The binder covers a mostly helical surface on a carrier domain-containing protein from Campylobacter sputorum, where a hydrophobic patch is bordered by serines, acidic side chains and a loop. It is an 80-residue minibinder that meets this surface mainly through its first helix and first strand. Nothing here is measured in the lab: the structures are computed, and each effect is judged from the predicted interface.

Target sequence: MDKKIADIVINCLDETVQNYTDLTLKADENTIIFGENGALDSLALVALISEIESEISNKFNKDIILASEKAMSMKNSPFLNVKSLSKFIYEEMNESNGN

Starting binder sequence: PPRFIRTMEVERLPDRINVTFRIDVDAEEVTEEEERELRERMRSIIFLLREYQRRQGIPVRVTFIVRVAGKEYEYVVDLN

Predicted starting complex, target first:
Amino acid sequence: MDKKIADIVINCLDETVQNYTDLTLKADENTIIFGENGALDSLALVALISEIESEISNKFNKDIILASEKAMSMKNSPFLNVKSLSKFIYEEMNESNGN
Amino acid sequence: PPRFIRTMEVERLPDRINVTFRIDVDAEEVTEEEERELRERMRSIIFLLREYQRRQGIPVRVTFIVRVAGKEYEYVVDLN
Repeated sequence: MDKKIADIVINCLDETVQNYTDLTLKADENTIIFGENGALDSLALVALISEIESEISNKFNKDIILASEKAMSMKNSPFLNVKSLSKFIYEEMNESNGN
Repeated sequence: PPRFIRTMEVERLPDRINVTFRIDVDAEEVTEEEERELRERMRSIIFLLREYQRRQGIPVRVTFIVRVAGKEYEYVVDLN
């Protein structure tokens, strides 16, 4: 599960970088996504979030929301890097597994 | 099938940027909880795109097209 989530984030990030930036990079767990040294501006971040939500829905049949007030209000941003975003996605998926 | 399936399209014009989201709600009706979550999602997207608009210095028009039970609803937000 955790490795599958990280792979989805990495693949989506590589595609987003290709489509929304002039950067040449190959993402890994430590790649900085958003913020001072991030690969993406806020438009590209929305695109990344949208793609990841779609991929999670398709592959796991789970509807999670990453563009949320919870995510925006966190002291340590989940959008900082691949590792933090993957962890946040995993946690959201477990919450949506239901009660 | 997934509850929310969406696309995001960006159109870059000389004088503005248009961003269109298509959101499909796979339900016969939207519950109060689903409506609240959808509003929160749209609000969060607008927050990020407002930061984008401020950095670009040109208008951004955001359109949300929500499809529920075969009907479409359109919400437009202009960021200037």

At the start, binder Met8, Val10, Phe21, Ile45, Leu48, Leu49 and Tyr52 cover the patch around target Leu43 and Val46. Binder Arg41 and Arg43 form salt bridges with target Glu53 and Glu69, respectively. Each candidate is made from, and compared with, the parent sequence, meaning the best design up to that point.

The Arg6→Ile, Arg12→Met variant is predicted to bind the target far worse. Both edits sit on the first strand. Arg6 has no stable partner, Arg12 only grazes target Tyr20 and Leu43, and both replacements make glancing contacts. Binder Ser44 loses its hydrogen bond to the backbone of target Glu69, but the contacts do little to explain so large a drop.

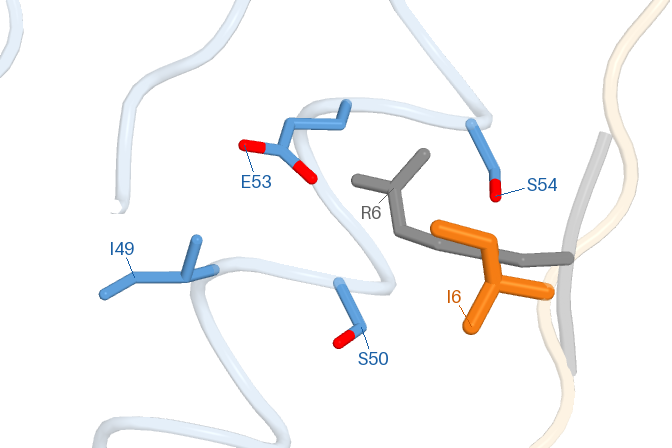
Arg6→Ile, with the old side chain in gray, the new one in orange, and target Ile49, Ser50, Glu53 and Ser54 in blue. The close-ups each come from a single predicted structure, whose polar contacts are dashed; the text counts only contacts that most of the models share.

Consider Glu37→Asp with Tyr52→Arg, both on the first helix. Relative to the parent sequence, predicted affinity is sharply lowered, and the binder can no longer be placed reliably. In the parent sequence, Glu37 only brushes target Ile65, while Tyr52 lies against target Asp41 and Leu43. Trading that ring for a flexible, charged chain seems the likelier cause, though this candidate does not separate the edits.

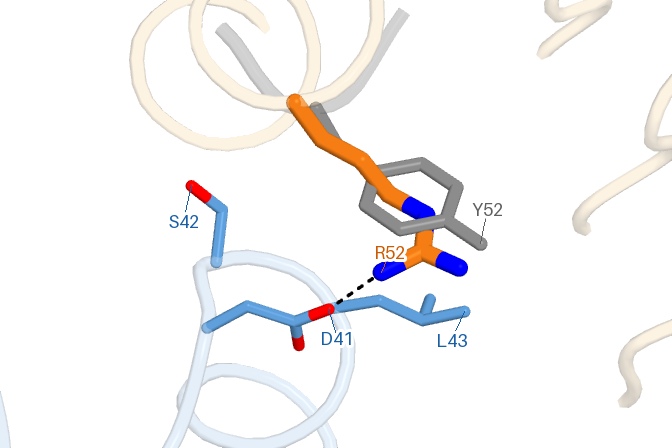
Tyr52→Arg with target Asp41, Ser42 and Leu43.

Pro1→Met with Arg43→Leu in the binder weakens modelled binding to the target. Met1 gives the N-terminal loop a new contact with target Asn61, whereas leucine on the helix gives up the salt bridge to target Glu69 and finds no other partner. The lost charge pair may outweigh the added packing.

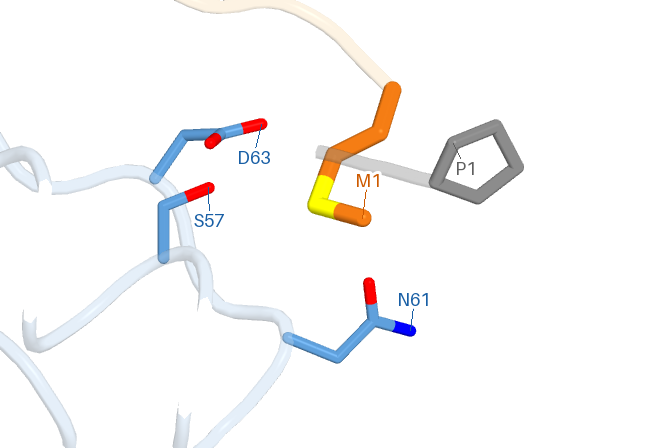
Pro1→Met with target Ser57, Asn61 and Asp63.

Computed affinity following Ser44→Val and Glu51→Ser, both on the helix, turns out higher. Ser44 hydrogen-bonds to the backbone of target Ala67 and Glu69. Valine forgoes those bonds and nestles among target Ala67, Ser68, Glu69 and Met72. Binder position 51 only skims target Ser42 before and after, so the wider nonpolar contact at 44 is a plausible, unproven source of the gain. Both edits enter the parent sequence.

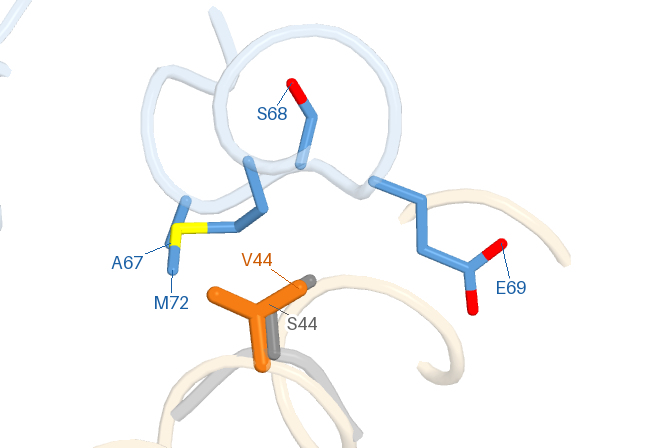
Ser44→Val with target Ala67, Ser68, Glu69 and Met72.

In our computational screen, Phe47→Trp with Leu48→Val is predicted to weaken binding greatly. Either ring at helix position 47 rests on target Met72. The shorter valine still meets target Ser42, Val46 and Met72, but lacks leucine's contact with target Leu45 and its backbone hydrogen bond to Ser42. Binder Phe4 also leaves target Asp63. The patch may be underfilled, although the bulkier tryptophan could contribute.

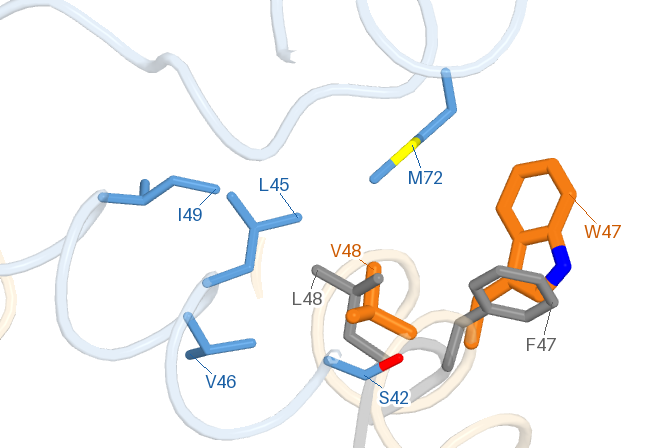
Leu48→Val and Phe47→Trp with target Ser42, Leu45, Val46, Ile49 and Met72.

The Phe4→Val, Arg41→Lys variant is expected to bind about as well as the parent sequence, which stays in place. On the strand, position 4 exchanges its contact with target Asp63 for one with Ser54. On the helix, lysine keeps the positive charge and the salt bridge to target Glu53, but no longer leans on target Ile65. These shifts appear to be tolerated, or to offset each other.

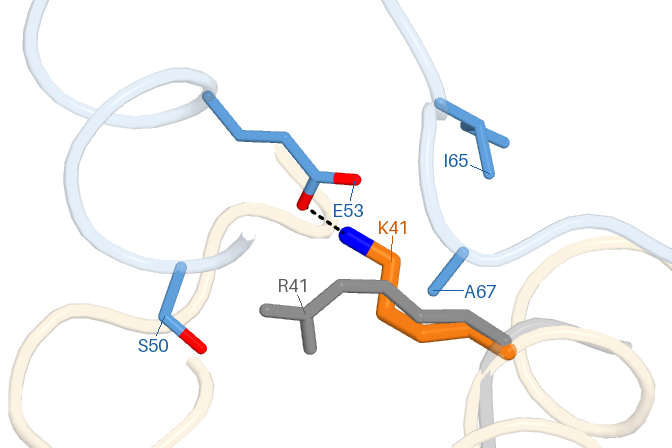
Arg41→Lys with target Ser50, Glu53, Ile65 and Ala67.

Consider Leu48→Ile. Relative to the parent sequence, modelled affinity is greatly lowered. Like valine, isoleucine misses target Leu45 and loses the backbone hydrogen bond to target Ser42, and binder Tyr52 loses its own backbone bond to that serine. Leucine and isoleucine are the same size, so this single edit points to shape: a side chain that branches next to the backbone appears to fit poorly here.

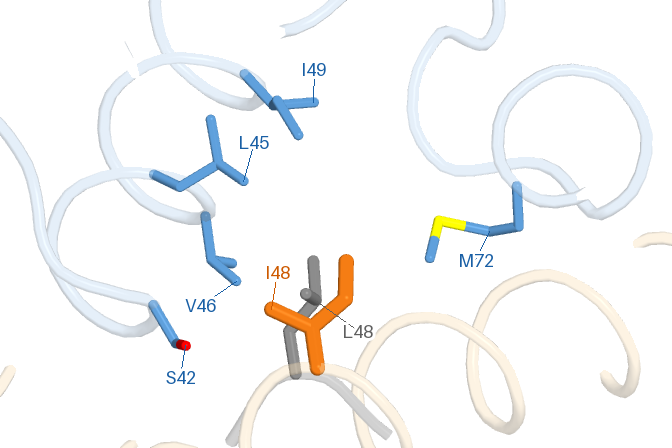
Leu48→Ile with target Ser42, Leu45, Val46, Ile49 and Met72.

Glu37→His with Arg41→Leu in the binder's helix weakens predicted binding. Histidine sits more firmly against target Ile65 than glutamate does, but leucine cannot form the salt bridge and only grazes target Glu53 and Ala67. Elsewhere, binder Phe4 comes away from target Asp63, and binder Leu48 from target Ser42. The cost may lie in this wider loosening as much as in the missing charge.

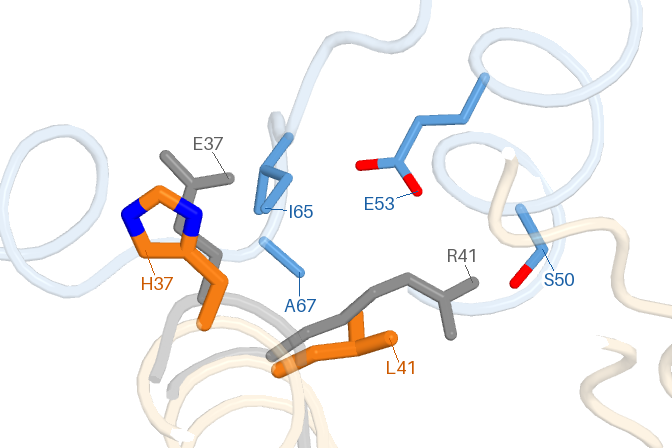
Arg41→Leu and Glu37→His with target Ser50, Glu53, Ile65 and Ala67.

Predicted affinity following Pro1→Gly turns out higher. Proline and glycine alike make only a faint contact with target Asn61, so the contacts at this position do not explain the gain. A more flexible N-terminus might help the neighbouring residues settle. Gly1 joins the parent sequence.

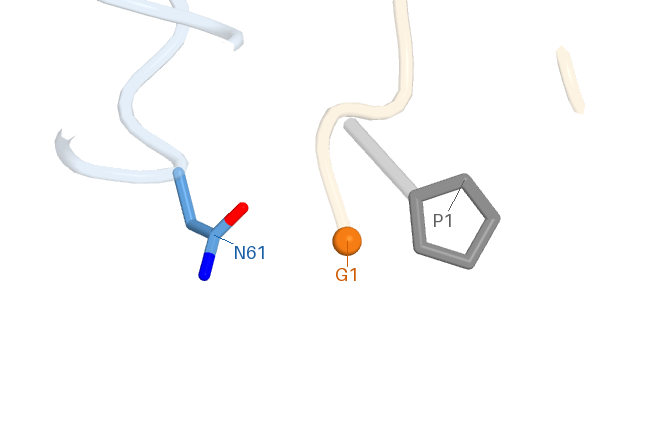
Pro1→Gly with target Asn61.

In our screen, Pro2→Tyr is predicted to weaken binding. Pro2, in the N-terminal loop, rests on target Ser57, whereas tyrosine merely skims target Asp63. Binder Phe4 also loses its contact with that aspartate, and binder Arg6 loses both a salt bridge to it and a hydrogen bond to the backbone of target Ile64. The compact, rigid proline may hold the start of the strand in position.

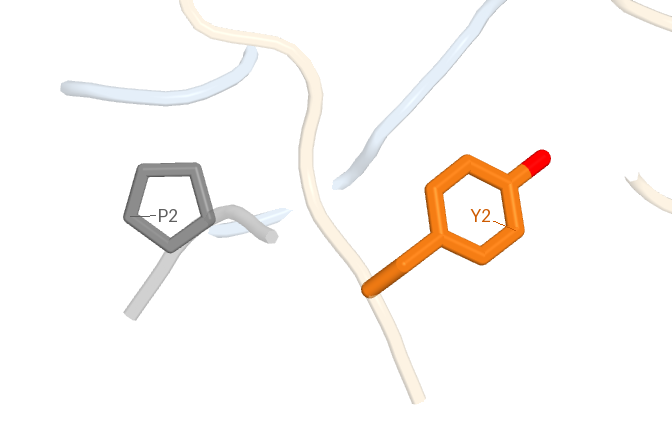
Pro2→Tyr, with the old binder laid onto the new pose and no target residue close enough to be drawn.

The Arg12→Glu variant is computed to bind the target about equally, and is not carried forward. Arginine at this strand position only brushes target Tyr20 and Leu43, and glutamate has no lasting contact. That a full charge reversal matters so little suggests the position lies outside the working interface.

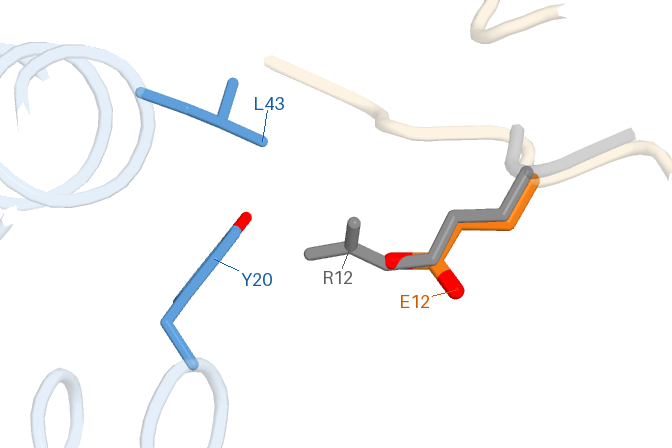
Arg12→Glu with target Tyr20 and Leu43.

Consider Arg43→Lys with Val44→Leu, neighbours on the helix. Expected affinity falls far below that of the parent sequence. Lysine, though still positive, does not keep the salt bridge to target Glu69. Leucine retains target Ala67, Ser68 and Met72 but also loses Glu69. Farther off, binder Arg6 loses its bonds to target Glu53, Asp63 and Ile64. A shorter reach at 43, extra bulk at 44, or both may shift how the binder sits.

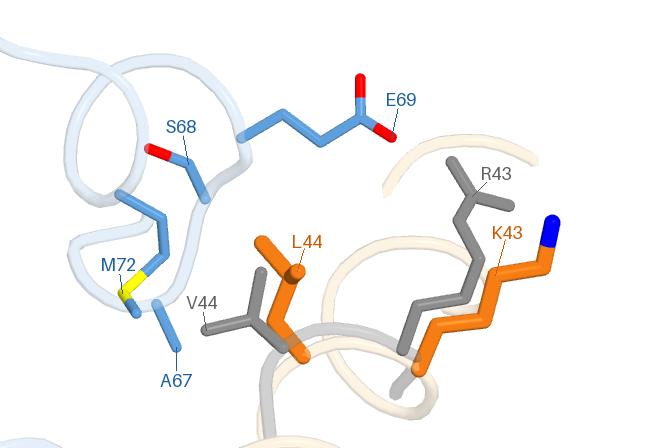
Val44→Leu and Arg43→Lys with target Ala67, Ser68, Glu69 and Met72.

Tyr52→Gln in the binder weakens computed binding to the target. Glutamine stays against target Asp41 and Leu43, and hydrogen-bonds to Asp41 and to the backbone of Ser42 and Leu43, while binder Leu48 stops resting on target Ser42. The added hydrogen bonds apparently do not make up for the broad aromatic ring, which is better suited to covering a leucine.

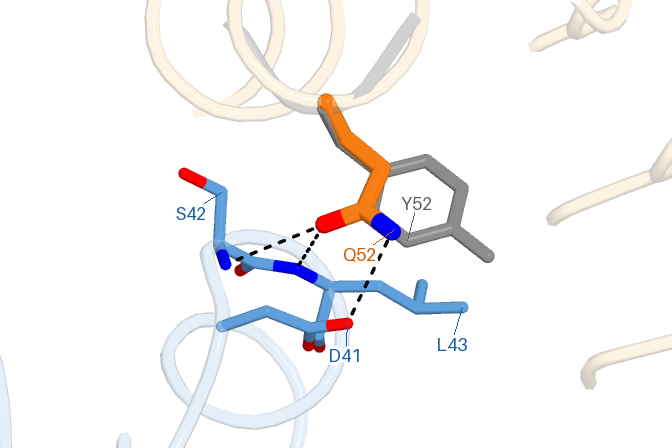
Tyr52→Gln with target Asp41, Ser42 and Leu43.

Modelled affinity following Glu37→Asp alone turns out about unchanged, and the parent sequence is kept. Glu37 by now lies against target Ile65, which the shorter aspartate hardly reaches, while binder Arg6 gains a hydrogen bond to the backbone of target Glu53. This tolerance adds to the suspicion that Tyr52→Arg causes the large drop when the two are paired, although the parent sequence differs.

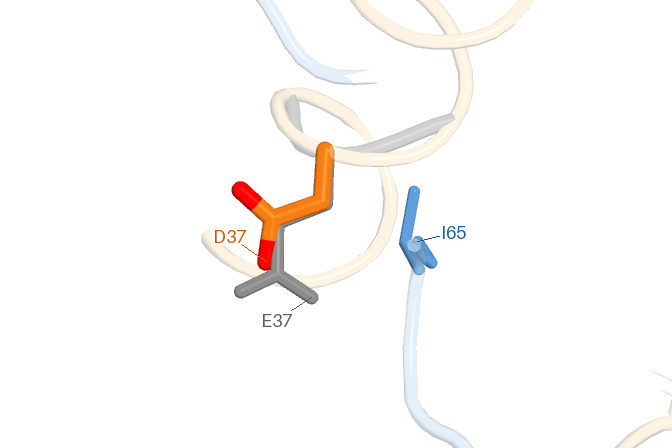
Glu37→Asp with target Ile65.

In our screen, Phe4→Val with Arg41→Ser is predicted to leave binding about the same, and neither edit is retained. Valine keeps phenylalanine's packing and backbone hydrogen bond with target Asp63. Serine gives up target Glu53 and Ile65 but hydrogen-bonds to the backbone of target Ala67, and binder Arg6 loses its bonds to target Asp63 and Ile64. The salt bridge from position 41 thus seems dispensable here, perhaps because Arg6 also pairs with Glu53.

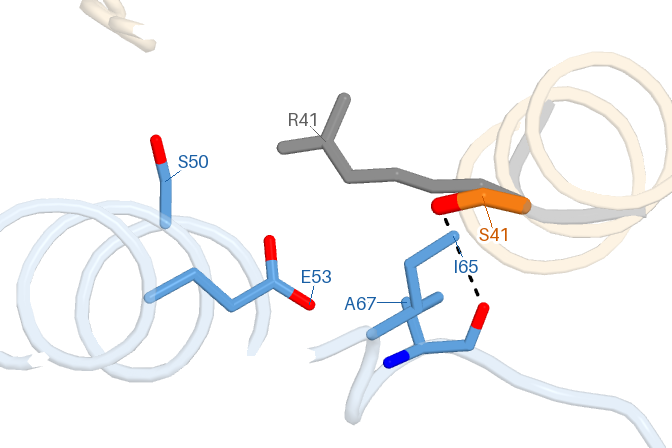
Arg41→Ser with target Ser50, Glu53, Ile65 and Ala67.

The Arg6→Lys, Met8→Leu variant is predicted to bind the target better. Lysine preserves the salt bridge to target Glu53 and the hydrogen bond to the backbone of Ile64. It drops arginine's links to target Ser57 and Asp63, and its own backbone bonds to target Ser54. Leucine keeps methionine's contacts with target Ala47 and Ser50, but not Val46. The strand may seat more comfortably, though neither edit can be credited alone. Both enter the parent sequence.

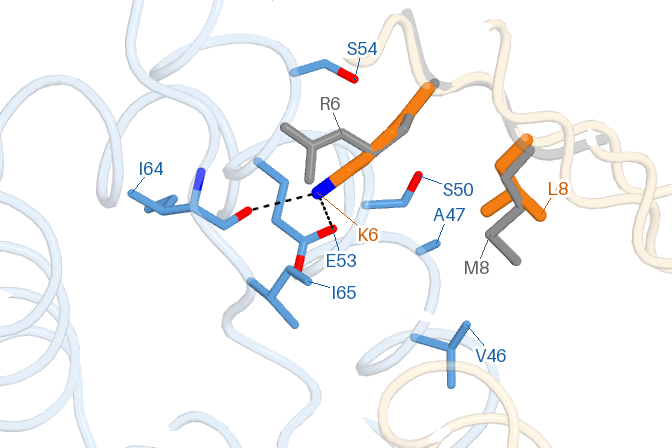
Arg6→Lys and Met8→Leu with target Val46, Ala47, Ser50, Glu53, Ser54, Ile64 and Ile65.

Consider Arg43→Pro with Leu49→Arg. Relative to the parent sequence, computed affinity is steeply lowered, and no dependable bound arrangement emerges. In the parent sequence, Arg43 pairs with target Glu69, and Leu49 covers target Leu43 and Val46. Proline tends to break helices, and arginine would bring a charge onto the hydrophobic patch, so either edit could be responsible.

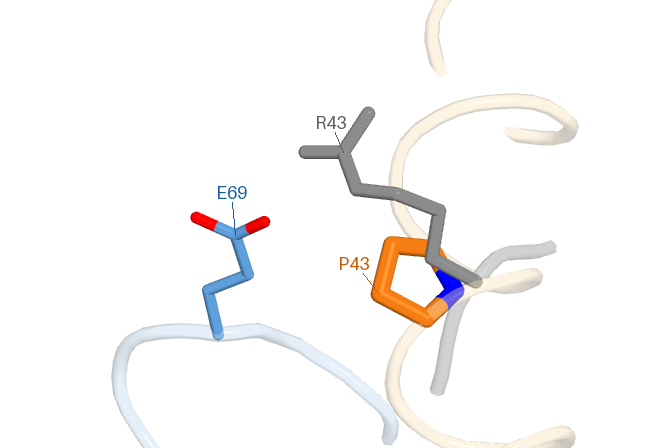
Arg43→Pro with target Glu69.

Phe4→Leu with Lys6→Thr in the binder's first strand weakens modelled binding. Leucine makes only light contacts where Phe4 holds target Asp63, and the short, neutral threonine loses lysine's bonds to target Glu53, Ser54 and Ile64. Binder Val10 gains target Leu43, but binder Pro2 leaves target Ser57 and binder Leu8 leaves target Ser50. This end of the strand seems to lose its anchoring.

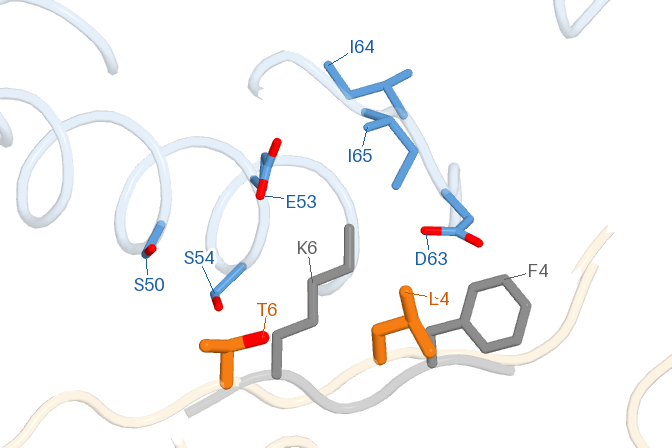
Lys6→Thr and Phe4→Leu with target Ser50, Glu53, Ser54, Asp63, Ile64 and Ile65.

Predicted affinity following Lys6→Ile and Glu40→Tyr turns out far lower. Isoleucine makes none of lysine's polar bonds. On the helix, Glu40 rests on target Ser68 and Glu69 and hydrogen-bonds to the latter's backbone despite their like charges, whereas tyrosine only grazes them. Binder Arg43 and Val44 also lose target Glu69, and binder Arg3 loses its backbone bond to target Asp63. Both strand and helix appear to loosen, and the blame cannot be divided.

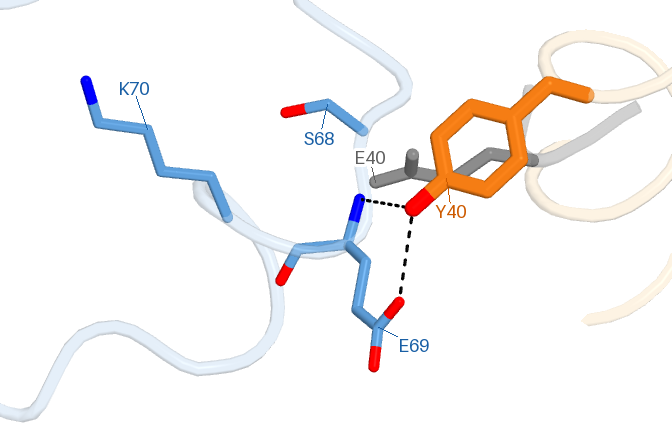
Glu40→Tyr with target Ser68, Glu69 and Lys70.

The best design overall carries Pro1→Gly, Arg6→Lys, Met8→Leu, Ser44→Val and Glu51→Ser. It is predicted to bind far better than the start, with a confidently modelled interface.

Final binder sequence: GPRFIKTLEVERLPDRINVTFRIDVDAEEVTEEEERELRERMRVIIFLLRSYQRRQGIPVRVTFIVRVAGKEYEYVVDLN

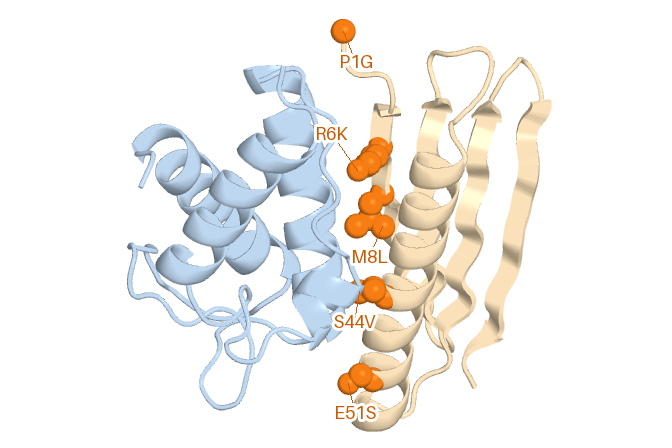
The whole final complex, with the target in pale blue, the binder in pale orange, and the side chains that differ from the start as orange spheres.

The predictions favor a binder that covers the patch of target Leu43, Leu45, Val46 and Met72 with well-fitted hydrophobic side chains. Single edits support leucine at binder position 48 and an aromatic ring at 52, with Val44, Phe47 and Leu49 completing that face. Around it, they favor lysine at 6 facing target Glu53, accompanied by leucine at 8, and Glu40 and Arg43 engaging target Glu69, though this evidence comes from paired edits. At the N-terminus, they prefer glycine followed by proline. Binder positions 12 and 37 tolerate some change, as do 4 and 41 when valine is paired with lysine or serine.

The predictions argue against isoleucine or valine at binder position 48 and against a flexible polar chain at 52. With less certainty, they also disfavor losing the positive charge at 6, replacing Arg43, enlarging Val44, and putting a proline in the helix or a charge on the hydrophobic patch.